# Substitutions in an antibody Fv against a Streptomyces carrier domain-containing protein

The target is a carrier domain-containing protein from Streptomyces.

Target sequence: MNIREEVVTVLRGIGFRDDELTDGTVLAADLGIDSTELVEIVVALEQHFGIRVDMDEEGAFRTFGDLVACADRLMSVREG

Starting Fv, with heavy (HC) and light (LC) chains each numbered sequentially: VH: QVQLQQSGPELEKPGASVKISCKASGYTYTFYRINWVKQSHGKSLEWIGLISTILDVTSYNQKFRGKATLTVDKSSSTAYMDLLSLTSEDSAVYFCARSGFGRKAEIYWGSGTPVTVSS VL: DIELTQSPAIMSASPGEKVTMTCSASSSDIYIHWYQQKSGTSPKRWIYDTSNLDSGVPGRFSGSGSGNSYSLTISSVEAEDDATYYCQQHVDYTWTFGSGTKVEIK

This is the structural model for those sequences.
């Protein structure tokens, strides 16, 4: 499973283009995502991967790369 | 191109209820938000509320709580707004607007559904 | 609660004139959008994030502002610009519209 490609698939389904999504892409400034939308995006990732994200433990999700890193880590723990 | 088809004009009596539909066709987002807006004759646009399709999250303008109920049928790509206990103050054109996420996302508007409430 | 006050309510212009309309917010905000609505049609987002023209919007339109004060300018009006223009703010889930500026082209 390519975690990054799966995260891109989820965000594409919300309306983002692949060329907007780099590790340094800032979710708020570059994609216009507000805090309510971020919560919904995290839920969409939970549903897609079958994981549970504790946003208090994961800290701030500032960039697209932060979403990928979170998903990658949680998928590794779940399957370990 | 995304096209939003709203249900046709409604003529109702005070106290009745009406259900307005908003169906999308063409290529569109997997997950989306639908906002509803009221425009009384000769007046500004007034936000009613939204429904988001990830968790069917709804949020309402407090003025419309108890007046409007928002739902969506994802399999038919159709959003609905129920207006309850109609009065003459509910006479307006009602618009739906469908968008992806982010304040920069494209917004697709329906053509509007006129609702007239008269005795 | 956010209030958006637009001025003027109505204005007239002849083709080729420059027009400017304003939108005042009751609190500071950095994300004001503008909508154009022609009679009998649905609104269309015209300018987003204060100054970015939406797809297909003619270059004679511009937006500016910061803090509590924003404006939309048409550098040289044309007959097709006859419409009502609304400023709008989007905060979290909530949309707030201004009262509108109706532009009549003579």
């Amino acid at each position: 499973m390519n975690i990054r490609e799966e995260v891109v698939t989820v965000l594409r389904g919300i309306g983002f283009r692949d060329d907007e999504l780099t590790d340094g892409t800032v979710l708020a400034a570059d994609l216009g995502i507000d805090s309510t939308e971020l919560v919904e995006i995290v839920v969409a990732l939970e549903q897609h991967f079958g994981i549970r994200v504790d946003m208090d433990e994961e800290g701030a999700f500032r960039t697209f790369g932060d979403l990928v890193a979170c998903a990658d880590r949680l998928m590794s723990v779940r399957e370990g | 191109q995304v096209q939003l088809q709203q249900s046709g004009p409604e003529l109702e009596k005070p106290g009745a209820s009406v259900k307005i539909s908003c169906k999308a066709s063409g290529y569109t987002y997997t997950f989306y938000r639908i906002n509803w807006v009221k425009q009384s004759h000769g007046k500004s646009l007034e936000w009613i509320g939204l429904i988001s399709t990830i968790l069917d999250v709804t949020s309402y303008n407090q003025k419309f709580r108890g007046k409007a109920t928002l739902t969506v049928d994802k399999s038919s790509s159709t959003a609905y707004m129920d207006l309850l206990s109609l009065t003459s103050e509910d006479s307006a054109v009602y618009f739906c607007a469908r968008s992806g996420f982010g304040r920069k996302a494209e917004i697709y508007w329906g053509s509007g559904t006129p609702v007239t409430v008269s005795s | 609660d956010i209030e958006l006050t637009q001025s003027p309510a109505i204005m007239s212009a002849s083709p080729g004139e420059k027009v400017t309309m304003t939108c005042s917010a009751s609190s500071s905000d950095i994300y004001i959008h503008w909508y154009q609505q022609k009679s009998g049609t649905s609104p269309k987002r015209w300018i987003y994030d204060t100054s970015n023209l939406d797809s297909g919007v003619p270059g004679r339109f511009s937006g500016s502002g910061s803090g509590n004060s924003y404006s939309l300018t048409i550098s040289s009006v044309e007959a097709e610009d006859d419409a009502t223009y609304y400023c709008q703010q989007h905060v979290d889930y909530t949309w707030t519209f201004g009262s509108g500026t109706k532009v009549e082209i003579k």

All structures and binding outcomes here are computed predictions, and none comes from a laboratory measurement.

## HC p.Phe31Trp

What does a larger ring in CDR-H1 do? HC p.Phe31Trp scores about level with the starting design, which remains the running best. HC Phe31 rests against target Ile14 and forms a backbone hydrogen bond with target Gly13. Tryptophan keeps these contacts and also reaches target Val10 and Ala44, but covering more nonpolar surface brings no evident reward.

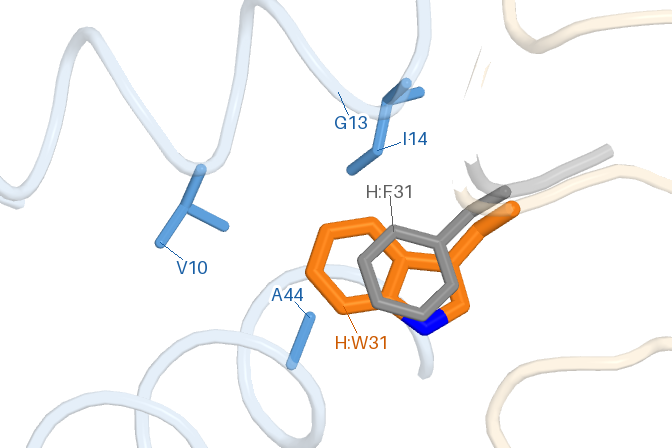
HC p.Phe31Trp, with the old side chain gray, the new one orange, and target Val10, Gly13, Ile14 and Ala44 blue. Here and below, any dashes link polar atoms that lie close in one sampled model; a bond that most other predictions lack is treated as absent in the text.

## HC p.Phe101Asn / LC p.Tyr93Leu

What happens when CDR-H3 and CDR-L3 each trade away a ring? HC p.Phe101Asn / LC p.Tyr93Leu scores below the running best. HC Phe101 lies against target Ile14, Glu37 and Glu40. Asparagine stays on Ile14 and Glu37, meets target Phe16 and hydrogen-bonds to Glu40. LC Leu93 still touches target Thr36 but lacks the tyrosine's hydrogen bond to Glu40. Either substitution could be responsible.

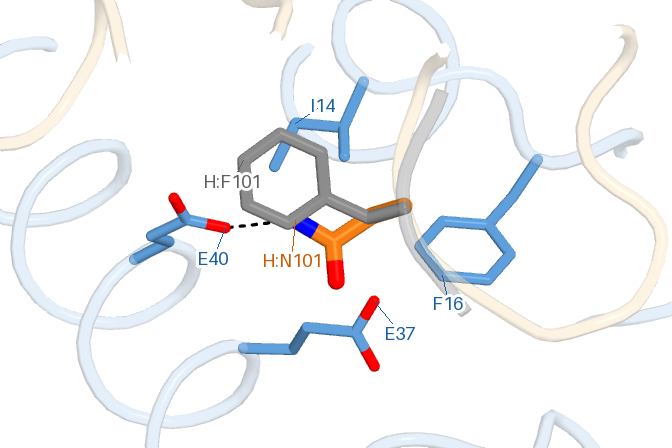
HC p.Phe101Asn beside target Ile14, Phe16, Glu37 and Glu40.

## HC p.Ala105Gln

How does a longer, polar side chain fare in CDR-H3? HC p.Ala105Gln is predicted to boost binding and becomes the running best. Alanine has no stable contact with the target, whereas glutamine grazes target Ile14, Gly15 and Phe16. An unfavorable approach between LC Asp92 and target Asp34 also disappears. The added reach may help, although such light contact is only a partial explanation.

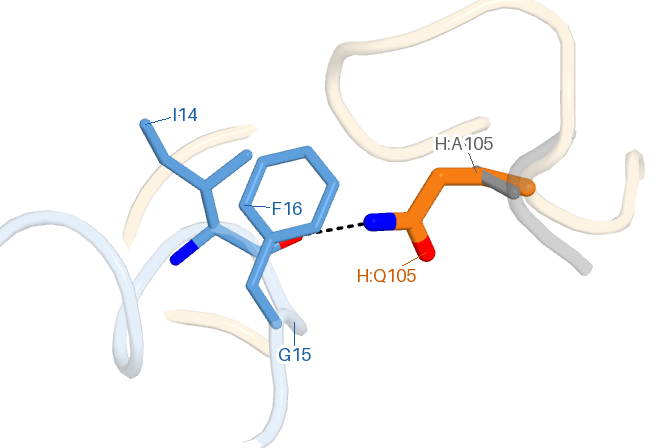
HC p.Ala105Gln beside target Ile14, Gly15 and Phe16.

## HC p.Gly100His / LC p.Tyr93His

Does histidine suit both CDR3 loops? HC p.Gly100His / LC p.Tyr93His is inferior by the score. HC Gly100 only skims target Ile14 and Glu37, and its replacement settles against target Gly15. LC His93 exchanges the tyrosine's packing on target Thr36 and hydrogen bond to target Glu40 for faint contact with target Asp34 and Thr36. That looser fit is a plausible cause, but it is not isolated.

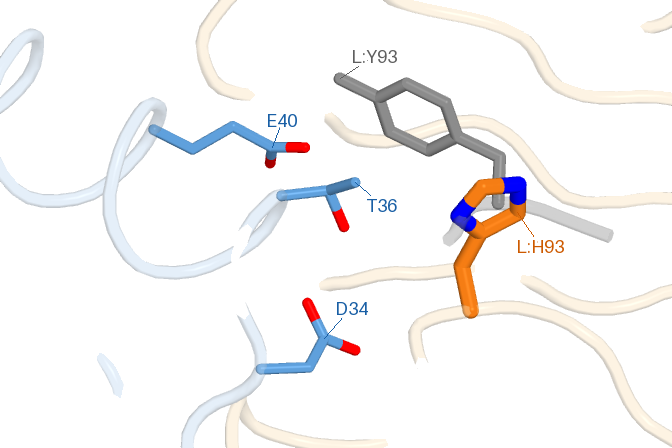
LC p.Tyr93His near target Asp34, Thr36 and Glu40.

## HC p.Gln105Ala / LC p.His90Gln

What if alanine returns alongside a change in CDR-L3? HC p.Gln105Ala / LC p.His90Gln roughly ties the running best, so HC Gln105 stays. Alanine gives up the light contact with target Ile14, Gly15 and Phe16. LC Gln90 brushes target Asp34, as histidine does, and also target Glu37. The substitutions may offset each other, or the benefit of HC Gln105 may depend on its context.

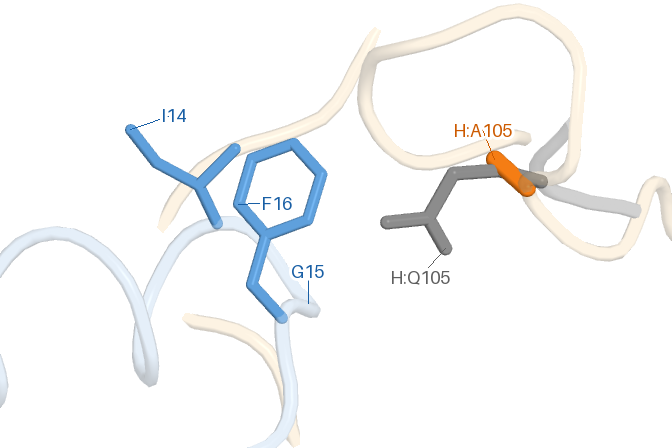
HC p.Gln105Ala near target Ile14, Gly15 and Phe16.

## HC p.Gly102Lys / LC p.Tyr93Leu

What comes of pairing a CDR-H3 lysine with leucine in CDR-L3? HC p.Gly102Lys / LC p.Tyr93Leu scores far below the running best. Beforehand, the HC Gly102 backbone hydrogen-bonds to target Glu37, and LC Tyr93 engages target Thr36 and Glu40. The mutant cannot be placed reliably on the target, so its contacts are unknown. Lysine might seem to suit an acidic surface, but this loop may need glycine's small size or flexibility.

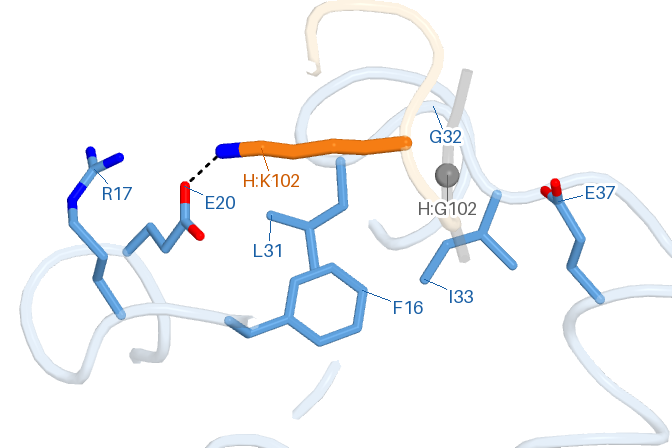
HC p.Gly102Lys with target residues including Phe16, Leu31, Gly32, Ile33 and Glu37.

## HC p.Thr30Asp / HC p.Gly100Tyr

How do an acid in CDR-H1 and a ring in CDR-H3 combine? HC p.Thr30Asp / HC p.Gly100Tyr leaves the score about unchanged and is not kept. Aspartate preserves threonine's packing and backbone hydrogen bond with target Gly13. Tyrosine, like glycine, only skims target Ile14 and Glu37, so its bulk adds little to the interface. The salt bridge from HC Arg33 to Glu37 is lost without an evident net cost.

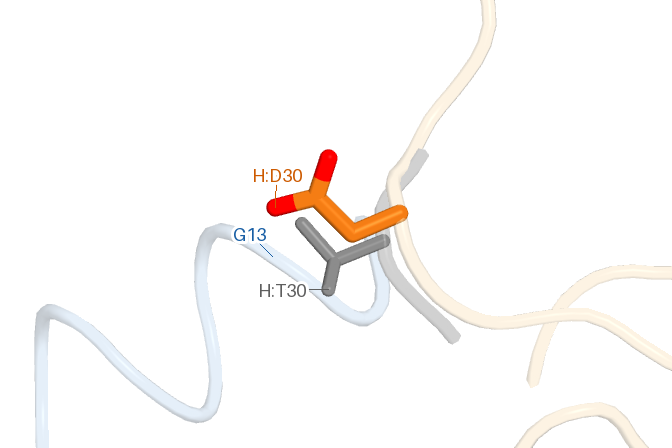
HC p.Thr30Asp next to target Gly13.

## HC p.Thr30Lys

Does a positive charge at the same CDR-H1 position matter? HC p.Thr30Lys scores on a par with the running best, which stands. Lysine makes the same packing contact and backbone hydrogen bond with target Gly13 as threonine. A bond between backbones needs no particular side chain, which probably explains why either charge is tolerated.

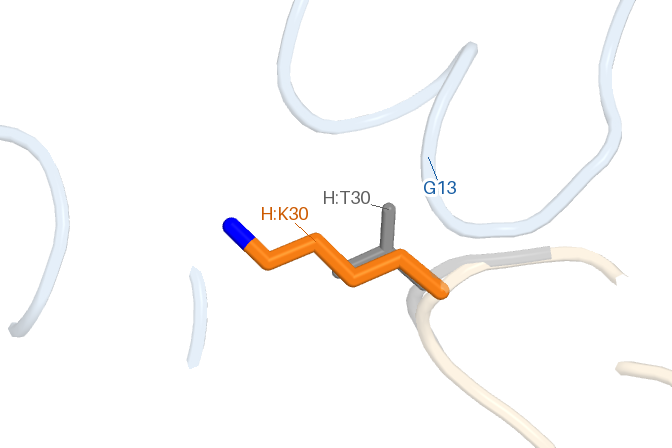
HC p.Thr30Lys next to target Gly13.

## HC p.Phe31Tyr

What does a hydroxyl on the HC Phe31 ring change? HC p.Phe31Tyr makes little difference to predicted binding and is set aside. Both rings lie against target Ile14 and Ala44, and the backbone hydrogen bond to target Gly13 persists. All three aromatic residues tried here seem to serve this nonpolar patch similarly.

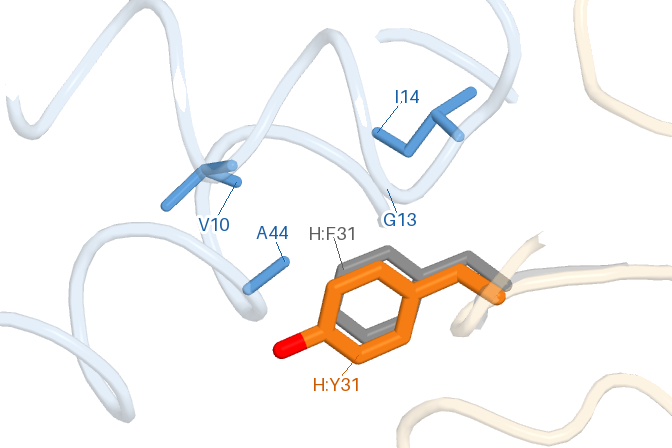
HC p.Phe31Tyr among target Val10, Gly13, Ile14 and Ala44.

## HC p.Arg33Pro

How does CDR-H1 respond to proline in place of arginine? HC p.Arg33Pro is predicted to diminish binding sharply. Arginine forms salt bridges with target Glu37 and Glu40 and a hydrogen bond with target Thr36, while proline hardly reaches Glu40. HC Thr30 and HC Phe31 also lose their backbone bonds to target Gly13. Proline removes the complementary charge and probably distorts the loop as well.

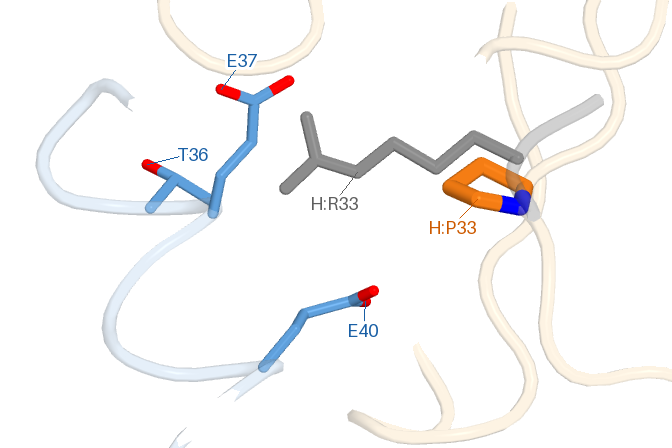
HC p.Arg33Pro with target Thr36, Glu37 and Glu40.

## HC p.Phe31Tyr / HC p.Phe101Leu

What if the CDR-H1 tyrosine comes with leucine in CDR-H3? HC p.Phe31Tyr / HC p.Phe101Leu scores above the running best, and both substitutions carry forward. HC Tyr31 adds packing on target Gly13. HC Leu101 keeps target Ile14 and Glu37 but drops phenylalanine's contacts with target Glu40 and Ile41.

Since tyrosine alone is neutral, leucine appears to make the difference, by itself or together with tyrosine. A smaller hydrophobic side chain may fit more easily, though the contacts do not show why.

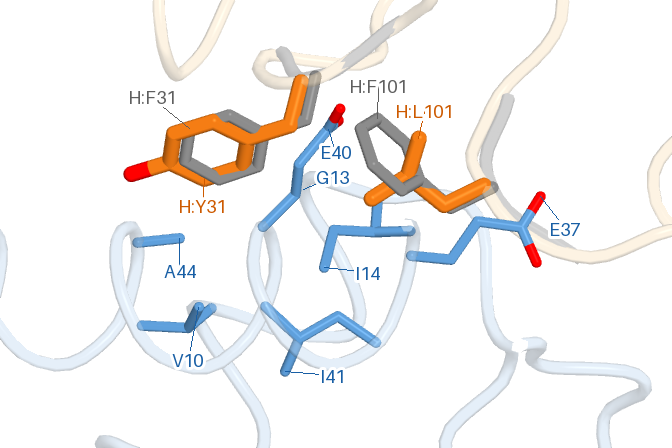
HC p.Phe31Tyr / HC p.Phe101Leu with target residues including Gly13, Ile14, Glu37, Glu40, Ile41 and Ala44.

## HC p.Leu55Trp / LC p.Tyr93Ile

What follows from adding a ring to CDR-H2 and removing one from CDR-L3? HC p.Leu55Trp / LC p.Tyr93Ile is far inferior by the score. HC Trp55 meets target Val43 just as leucine does, and LC Ile93 meets target Thr36 just as tyrosine does. The unchanged contacts leave the drop unexplained, and neither substitution can be singled out.

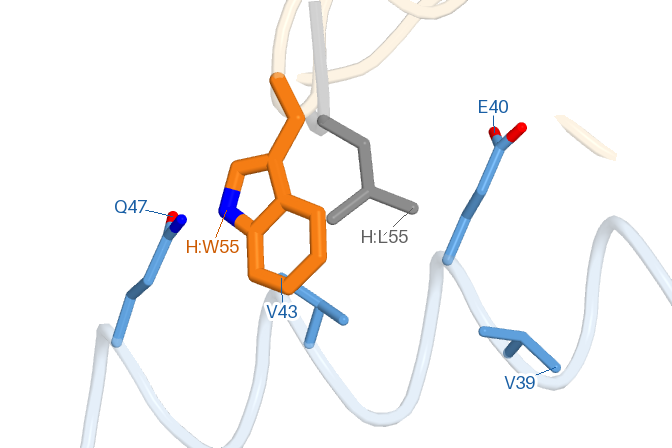
HC p.Leu55Trp near target Val39, Glu40, Val43 and Gln47.

## HC p.Tyr31Met / HC p.Ser52Asp

How do methionine in CDR-H1 and aspartate in CDR-H2 fare? With HC p.Tyr31Met / HC p.Ser52Asp, the design scores far below the running best. Methionine loses tyrosine's hold on target Gly13, Ile14 and Ala44. Aspartate replaces serine's hydrogen bond to target Glu40 with a nearby negative charge, and HC Arg33 lets go of target Thr36 and Glu37. Lost packing and charge repulsion could both contribute.

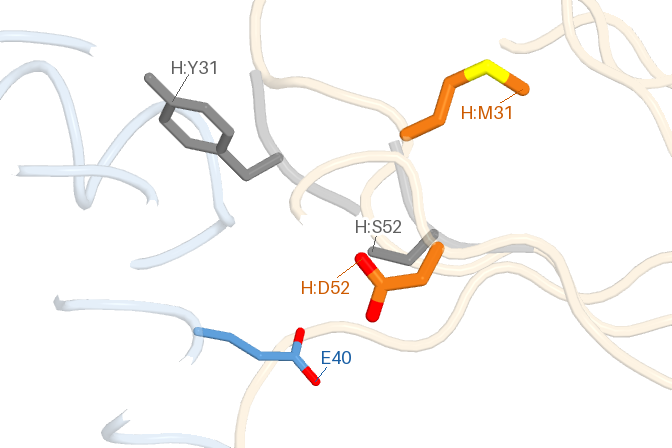
HC p.Tyr31Met / HC p.Ser52Asp with target Glu40, the old binder overlaid on the new pose.

## LC p.Tyr93Leu

What does the CDR-L3 leucine do alone? LC p.Tyr93Leu is predicted to diminish binding. Both side chains touch target Thr36, and in this running best tyrosine has no hydrogen bond to target Glu40 to lose. The contacts offer no clear reason, although the ring's shape may matter. The result suggests that replacing LC Tyr93 also contributes to the earlier paired losses.

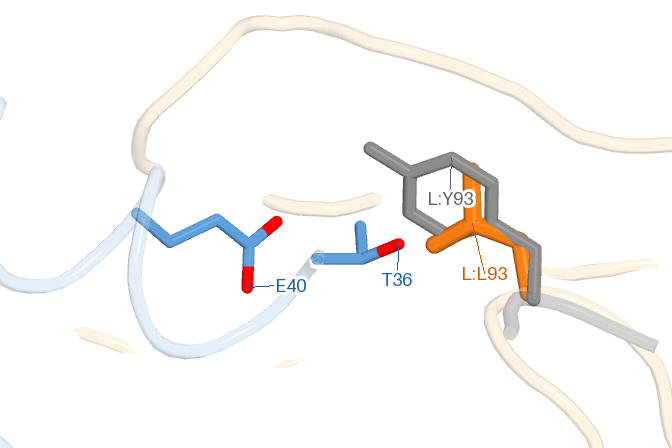
LC p.Tyr93Leu beside target Thr36 and Glu40.

## HC p.Tyr29Phe / HC p.Thr58Ala

What happens when CDR-H1 and CDR-H2 each shed a hydroxyl? HC p.Tyr29Phe / HC p.Thr58Ala is superior by the score and becomes the running best. HC Tyr29 lies on target Ile14 and Gly15, whereas phenylalanine makes no lasting contact. HC position 58 has none before or after.

The neighbors shift, however. HC Thr30 and HC Tyr31 lose their backbone bonds to target Gly13, HC Tyr32 gains packing and a hydrogen bond with target Ile14, and HC Ile54 reaches target Gln47. The benefit may come from this rearrangement, with neither substitution tested alone.

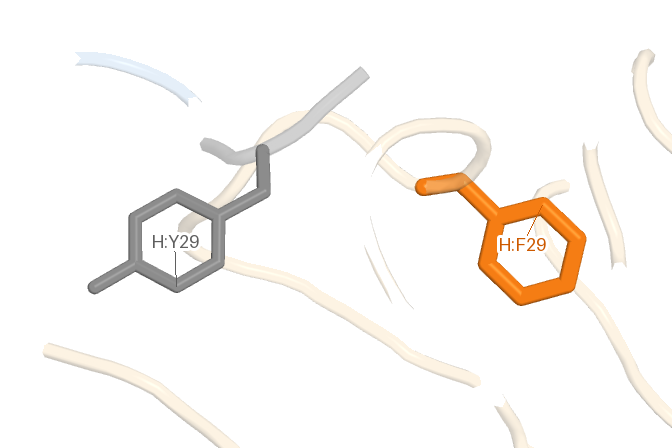
HC p.Tyr29Phe, with the old binder overlaid on the new pose and no target residue near enough to draw.

## HC p.Arg33Ser

Can a small polar residue stand in for the CDR-H1 arginine? HC p.Arg33Ser scores far below the running best. Arginine links target Thr36, Glu37 and Glu40, and without it no dependable bound arrangement emerges. Serine lacks proline's backbone constraint yet also fares badly, which points to arginine's charge and reach as the important features.

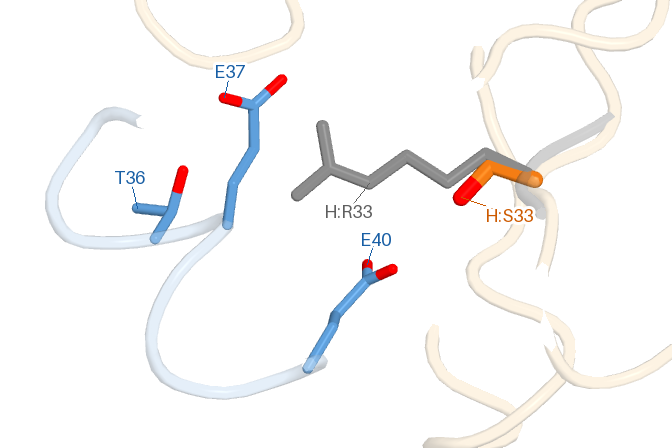
HC p.Arg33Ser with target Thr36, Glu37 and Glu40.

## HC p.Tyr32Met

How does a flexible side chain compare with the neighboring CDR-H1 tyrosine? HC p.Tyr32Met is inferior by the score and is not kept. Tyrosine rests on target Ile14 and hydrogen-bonds to the backbone of target Gly13, Ile14 and Gly15. Methionine, with neither ring nor hydroxyl, holds no stable contact. New hydrogen bonds elsewhere, including from HC Arg98 to the Ile14 backbone, apparently do not compensate.

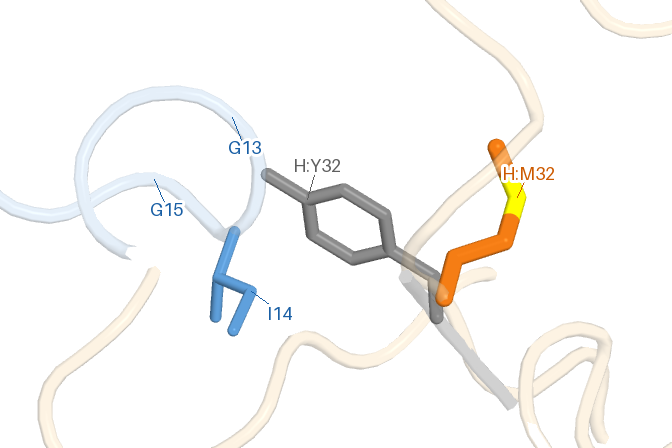
HC p.Tyr32Met beside target Gly13, Ile14 and Gly15.

## HC p.Tyr29Phe / HC p.Phe31Tyr / HC p.Thr58Ala / HC p.Phe101Leu / HC p.Ala105Gln

The best design overall carries these five HC substitutions and an unchanged LC. It scores far above the starting design, and its interface is predicted with confidence.

Final sequence: VH: QVQLQQSGPELEKPGASVKISCKASGYTFTYYRINWVKQSHGKSLEWIGLISTILDVASYNQKFRGKATLTVDKSSSTAYMDLLSLTSEDSAVYFCARSGLGRKQEIYWGSGTPVTVSS VL: DIELTQSPAIMSASPGEKVTMTCSASSSDIYIHWYQQKSGTSPKRWIYDTSNLDSGVPGRFSGSGSGNSYSLTISSVEAEDDATYYCQQHVDYTWTFGSGTKVEIK

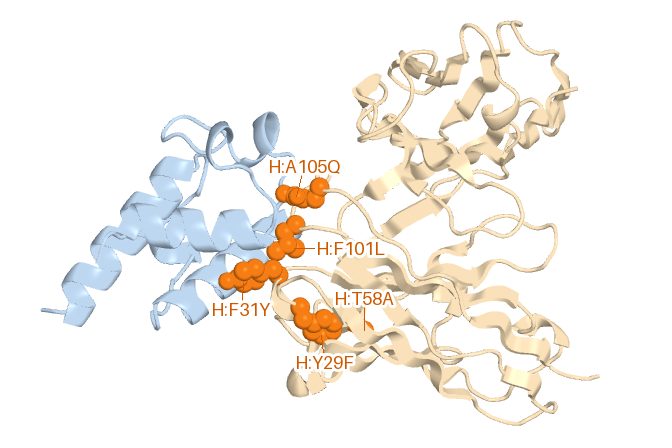
The whole final complex, with the target pale blue, the binder pale orange and the side chains that differ from the start as orange spheres.

## What the predictions favor against this target

At the target's acidic helix, the predictions favor a long, positive side chain supported by neutral hydrogen-bond donors. HC Arg33 pairs with target Glu37 and Glu40, HC Ser52 bonds to Glu40, and the HC Gly102 backbone bonds to Glu37. Further along CDR-H3, HC Arg103 and HC Lys104 hold the backbone of target Gly32 and Asp30, while HC Gln105 lies against target Gly15 and Phe16.

Around target Ile14, they favor an aromatic residue at HC 31, tyrosine at HC 32 and, at least alongside HC Tyr31, leucine at HC 101. Aliphatic HC Ile54 and HC Leu55 cover target Val43, and tyrosine is the preferred residue tried at LC 93, against target Thr36. HC Phe29 and HC Ala58 are favored as a pair despite lacking stable target contact, and HC 30 tolerates either charge.

The predictions argue against replacing HC Arg33, HC Tyr32 or LC Tyr93. On evidence from paired substitutions only, they also discourage an acid at HC 52, lysine at HC 102, tryptophan at HC 55 and methionine at HC 31. Adding bulk merely to touch more of this target does not reliably boost predicted binding.